Client: How does a binder grip a sheet where exposed tryptophan, valine and proline side chains lie among acidic ones? My target is the cold shock-like protein CspLA from Pseudonocardia.

Target sequence: MRMHAGTVQWFDDQSGVGAIETDDGPVLPVSRARIDGGGGQSLVAGEAVRFDVHDGPDGPEVERVYTR

Starting minibinder, 85 residues: SEREERIASVLRLLRLVAAKAQKGELSLKSAKEVILFVVEEFLDDYDERIEALDLAIEELKGKDEVLVEVFKEVKEEVKEKHAAQ

Backbone model:
């Protein structure tokens, strides 16, 4: 699976939803369930992340986000 | 009620997405994808998904007709997916 890079644009801790600004262009949604790494499955705006995608009906969808 | 709380929580998040799109921090295409993601992730019931989207649309009418159309497009996709079940 091709690894991608991006930056966390925002993440809402109450709902567990956020968005990643990908280095390749599009902004992709992410949920807490997709976050892999230490801590409480949370993201910080401005944080650099790596992530996997899979093909969805409307284009790439985040499969998993790695914080470390 | 729990139903009202679920819808209110989703509506709060839809307002956040709308605000980011209004600031130019999300493209309209990305906003559509995030809105659909949110309603599908947090509301299992079709009627709740439609109600949350309708509430967001009503708040935007007369204020941001471009985003009204974005939310209406998501609403139509939710209806189409439901009809295919």
């Amino acid at each position: 699976m091709r690894m991608h890079a991006g930056t966390v644009q925002w993440f809402d801790d109450q709902s567990g939803v956020g968005a990643i600004e990908t280095d390749d262009g599009p902004v992709l949604p992410v949920s807490r369930a997709r976050i892999d790494g230490g801590g409480g499955q949370s993201l910080v705006a401005g944080e650099a992340v790596r992530f996997d995608v899979h093909d969805g009906p409307d284009g790439p969808e985040v499969e998993r986000v790695y914080t470390r | 009620s729990e139903r009202e709380e679920r819808i209110a929580s989703v509506l709060r998040l839809l307002r956040l997405v709308a605000a980011k799109a209004q600031k130019g921090e999300l493209s309209l295409k990305s906003a559509k994808e995030v809105i659909l993601f949110v309603v599908e992730e947090f509301l299992d019931d079709y009627d709740e998904r439609i109600e949350a989207l309708d509430l967001a649309i009503e708040e935007l009418k007369g204020k941001d007709e471009v985003l009204v159309e974005v939310f209406k497009e998501v609403k139509e996709e939710v209806k189409e997916k439901h009809a295919a079940q």

Consultant: In general, it must cover the nonpolar groups without stranding charges away from water. Every structure and effect here is predicted, and none comes from measurement. Each mutant is compared with the template, the best design so far. Initially that is your starting sequence, which has no reliable docked arrangement.

Client: What does F37W do, in the binder's second helix?

Consultant: It scores level with the template and is not kept. Neither ring yields a dependable pose, so there are no contacts to compare.

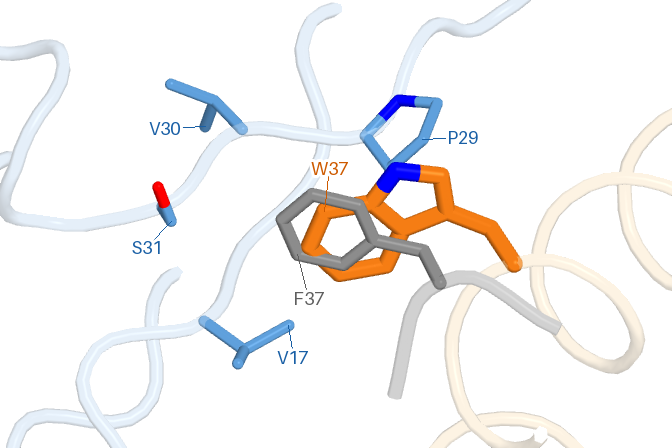
F37W near target V17, P29, V30 and S31, with the old side chain gray, the new one orange and target residues blue. These views use one predicted model apiece and draw its polar contacts as dashes; the description keeps to bonds found in a majority of the models.

Client: And L13Q, in the first helix?

Consultant: The predicted effect is negative. A polar amide replaces a nonpolar side chain, but with neither version placed reliably, contacts cannot explain the drop.

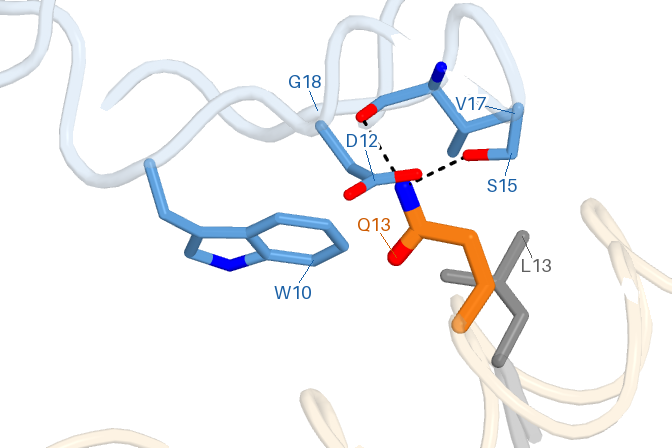
L13Q with target W10, D12, S15 and V17.

Client: What about L16M with K20Y, on that same helix?

Consultant: The pair underperforms in silico. The complex remains uncertain, and the effect of the flexible methionine cannot be separated from that of trading a charge for a ring.

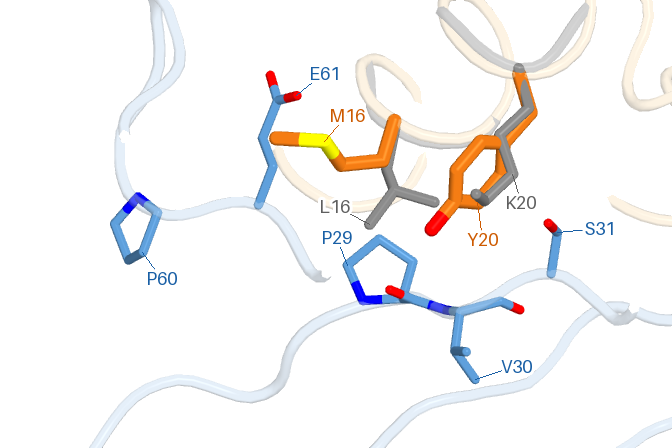
K20Y and L16M near target P29, S31 and E61, with the old binder laid onto the new pose.

Client: Suppose the side chain goes altogether, with L13G?

Consultant: The predicted effect is neutral, so the template stays. Glycine only grazes target S15, and leucine offers no trustworthy pose for comparison.

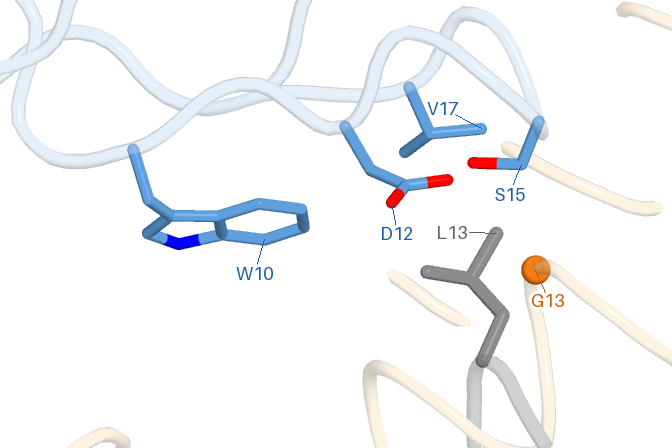
L13G beside target W10, D12, S15 and V17.

Client: What about reversing a charge in the second helix, E33R?

Consultant: This mutant scores above the template and replaces it. The binder now has a defined pose, with R33 lying against target P29 and hydrogen bonding to the backbone of target D58 and P60. Glutamate is plausibly repelled here by the target's acidic D58 and E61.

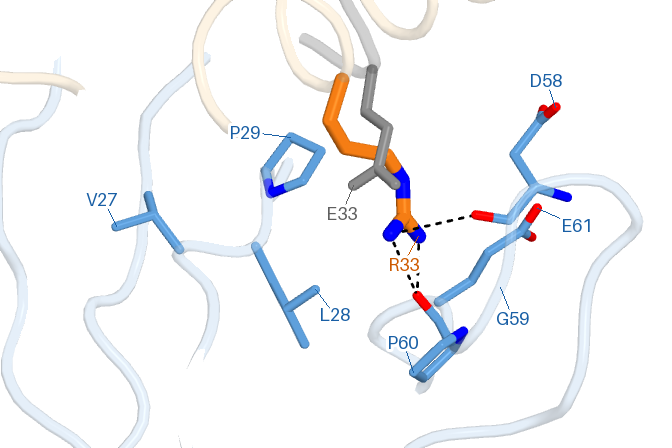
E33R with target P29, D58, P60 and E61.

Client: With that arginine in place, how does F37S fare?

Consultant: It scores far below the template. Binder F37 covers target V17, P29, V30 and S31, whereas the serine mutant has no convincing pose. A small hydroxyl side chain presumably cannot replace that broad nonpolar surface.

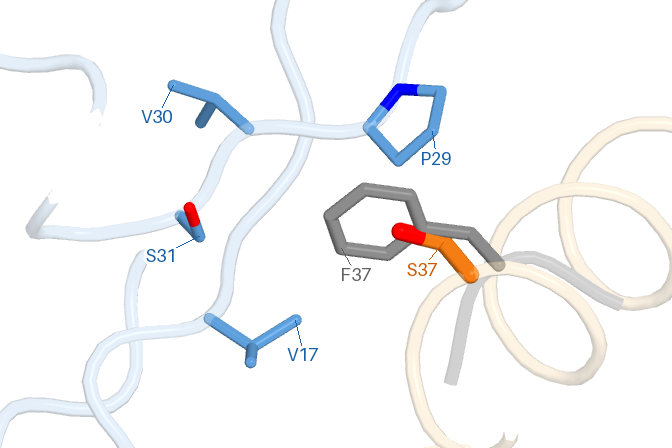
F37S with target V17, P29, V30 and S31.

Client: And L16R, in the first helix?

Consultant: The predicted effect is negative. Leucine rests on target W10 and D12; arginine leaves W10, forming a salt bridge with D12 and a hydrogen bond to target Q14. Meanwhile binder R12 loses both those partners, and binder L26 loses target V27. The new arginine seems to displace an existing salt bridge while sacrificing nonpolar packing.

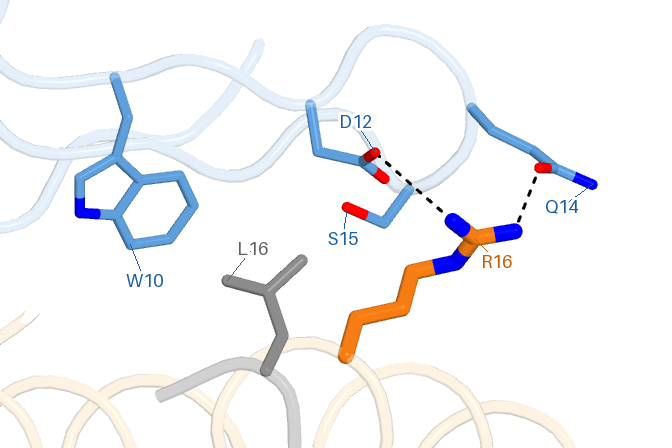
L16R among target W10, D12, Q14 and S15.

Client: What about V17I, next door on the binder?

Consultant: It scores about the same, and valine stays. Valine sits against target W10, while isoleucine only brushes it, so the extra carbon appears to buy nothing.

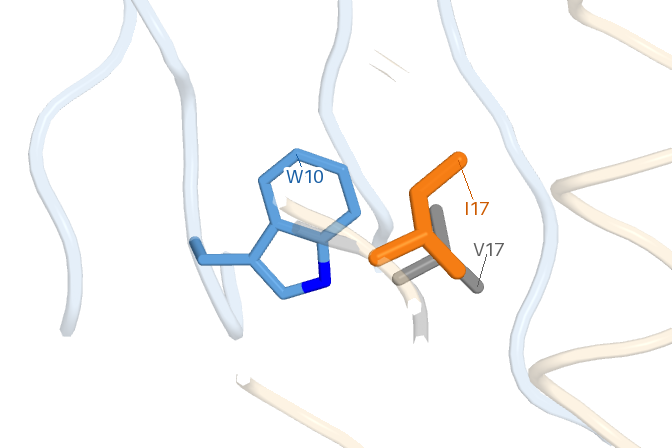
Binder V17I beside target W10.

Client: How about R12D in the first helix with F37I in the second?

Consultant: Together they underperform badly in silico. No reliable pose remains to support binder R12's former salt bridge to target D12, its contact with target Q14, or the ring's packing. Aspartate may repel target D12, and isoleucine may cover too little surface, but neither mutation is isolated.

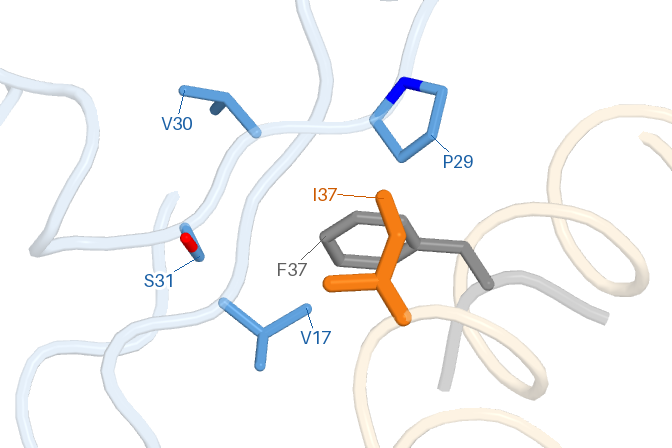
F37I with target V17, P29, V30 and S31.

Client: What happens with R33I?

Consultant: The predicted effect is neutral, and arginine stays. Isoleucine keeps the contact with target P29 but makes neither backbone hydrogen bond. That suggests E33R helps more by removing glutamate than by adding those bonds.

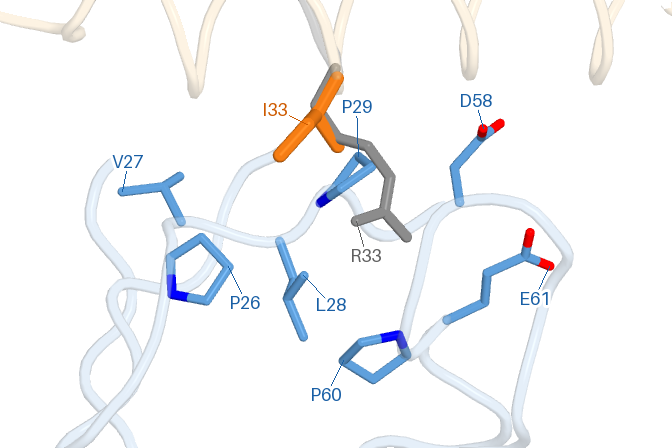
R33I near target P29, D58, P60 and E61.

Client: And L26M, in the loop between those helices, with V34T in the second?

Consultant: This mutant scores below the template. Binder residue 26 shifts from target V27 to W10, while residue 34 leaves W10 and merely skims target P29. Binder L16 also loses W10, and binder E25 loses its backbone hydrogen bond to target Q9. Polar threonine may unsettle this nonpolar cluster, though either mutation could contribute.

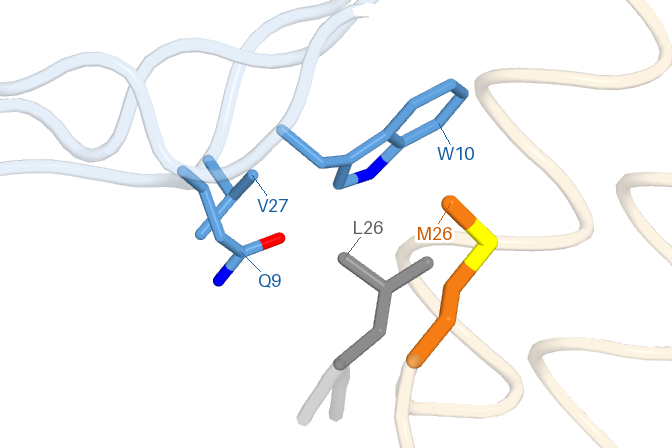
L26M with target Q9, W10 and V27.

Client: What if L26M comes with V38I, also in the second helix?

Consultant: The predicted effect is strongly positive, and both enter the template. Methionine keeps leucine's contact with target V27. Binder V38 hardly reaches target V17, whereas I38 presses against target W10. Binder L13 gains target D12, K20 gains target Q9, and S30 hydrogen bonds to the backbone of target V27. Packing is lost between binder R12, L13 and V34 and target Q14, V17 and W10, respectively. The interface seems to settle into a better fit, with credit belonging to the pair.

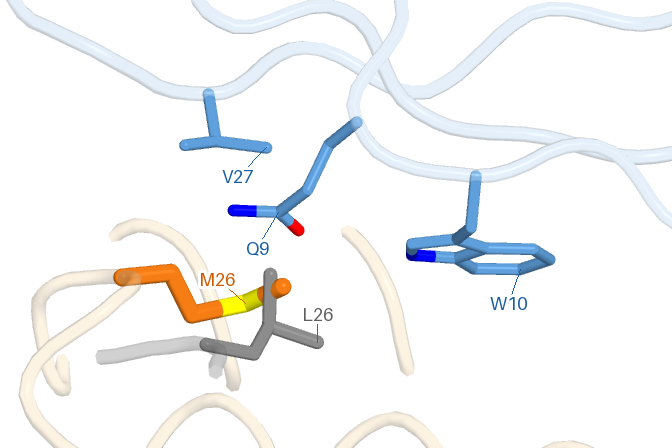
L26M beside target Q9, W10 and V27.

Client: What does V17Y do in the binder's first helix?

Consultant: It scores far below the template. Valine now touches target W10 only lightly, and tyrosine leaves no credible pose. Since isoleucine is tolerated in the earlier template, the likely trouble is the ring's much greater bulk.

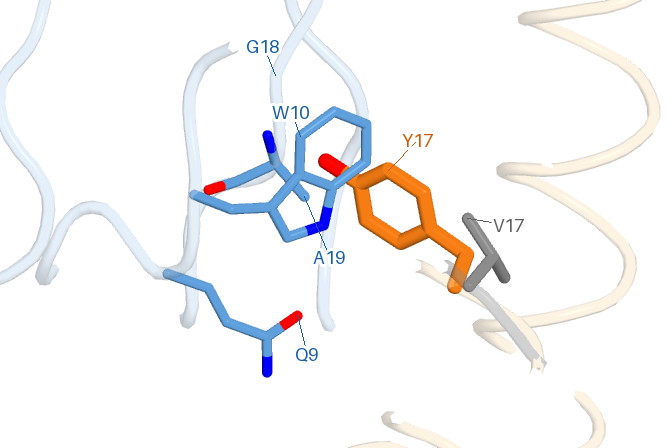
Binder V17Y laid onto the earlier design's pose, near target Q9, W10, G18 and A19.

Client: And E25Q, in the loop?

Consultant: It performs on a par in silico and is not carried forward. The hydrogen bond to target Q9 persists, as expected of a backbone interaction. Binder R12 gains a hydrogen bond to target Q14, without evident benefit.

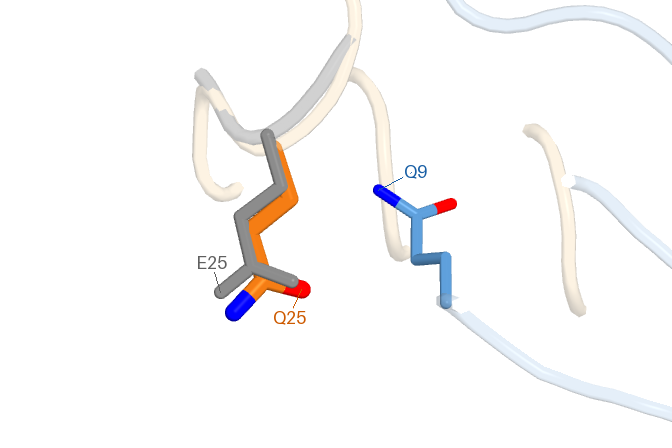
E25Q beside target Q9.

Client: What about F42L, toward the end of the second helix?

Consultant: It outperforms the template in silico and takes its place. Both side chains lie against target S15 and V17, but with leucine, binder E41 also meets that valine. The smaller residue may let the helix sit closer.

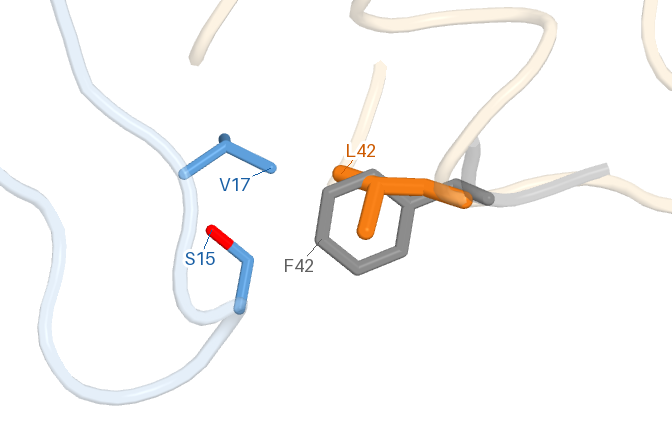
F42L with target S15 and V17.

Client: How does R33K compare?

Consultant: It scores level, so arginine remains. Lysine keeps the hydrogen bond to the backbone of target D58 and drops the one to P60, again suggesting that those bonds are not decisive.

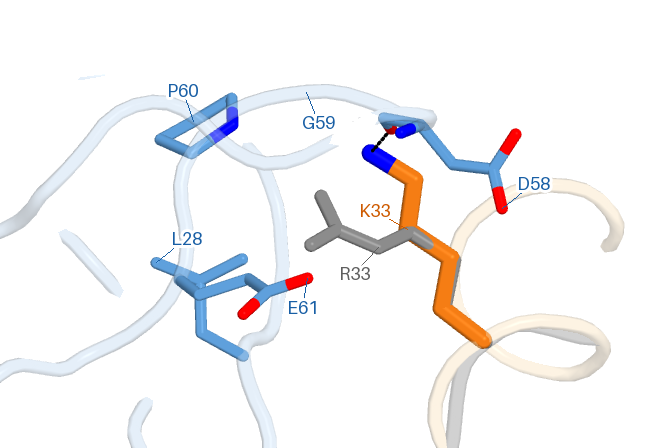
R33K near target D58, G59, P60 and E61.

Client: And F37W on this template?

Consultant: The predicted effect is neutral, and phenylalanine stays. Tryptophan covers the same target residues, V17, P29, V30 and S31, while binder E41 loses target V17. Either ring appears adequate.

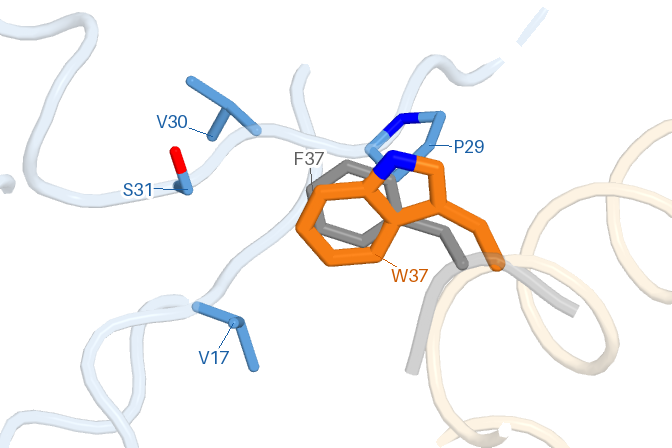
F37W with target V17, P29, V30 and S31.

Client: Which design ranks best overall?

Consultant: The one carrying L26M, E33R, V38I and F42L. It scores far above the start, with a confidently predicted interface.

Its sequence: SEREERIASVLRLLRLVAAKAQKGEMSLKSAKRVILFIVEELLDDYDERIEALDLAIEELKGKDEVLVEVFKEVKEEVKEKHAAQ

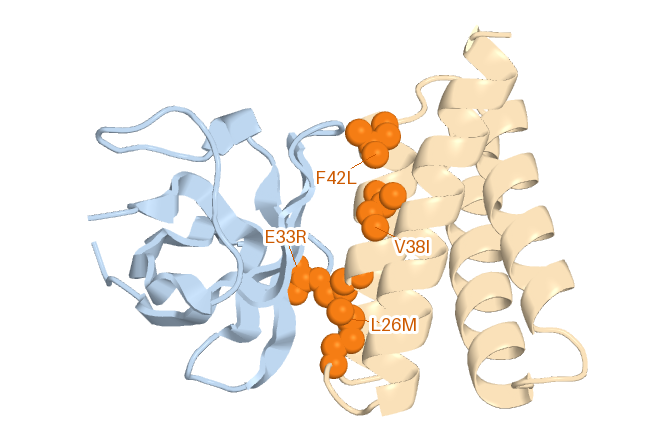
The whole final complex, target pale blue and binder pale orange, with side chains that differ from the start as orange spheres.

Client: So what does this target want from a binder?

Consultant: The predictions favor a nonpolar center with compatible charges around it. They favor an aromatic ring at binder position 37, spanning target V17 and P29 through S31. Binder L16 and I38 cover target W10, M26 covers target V27, and V34 meets target P29, although M26 and I38 are supported only as a pair. At binder position 42, leucine is preferred to phenylalanine.

Around that center, binder R12 pairs with target D12, while binder E25 and S30 make hydrogen bonds involving backbone atoms with target Q9 and V27. Binder position 33 accepts arginine, lysine or isoleucine, so avoiding glutamate seems to matter most there. The predictions also disfavor binder serine at 37, arginine at 16, tyrosine at 17 and, in the starting sequence, glutamine at 13. Added polar contacts are not enough to improve predicted binding, particularly when they cost nonpolar packing.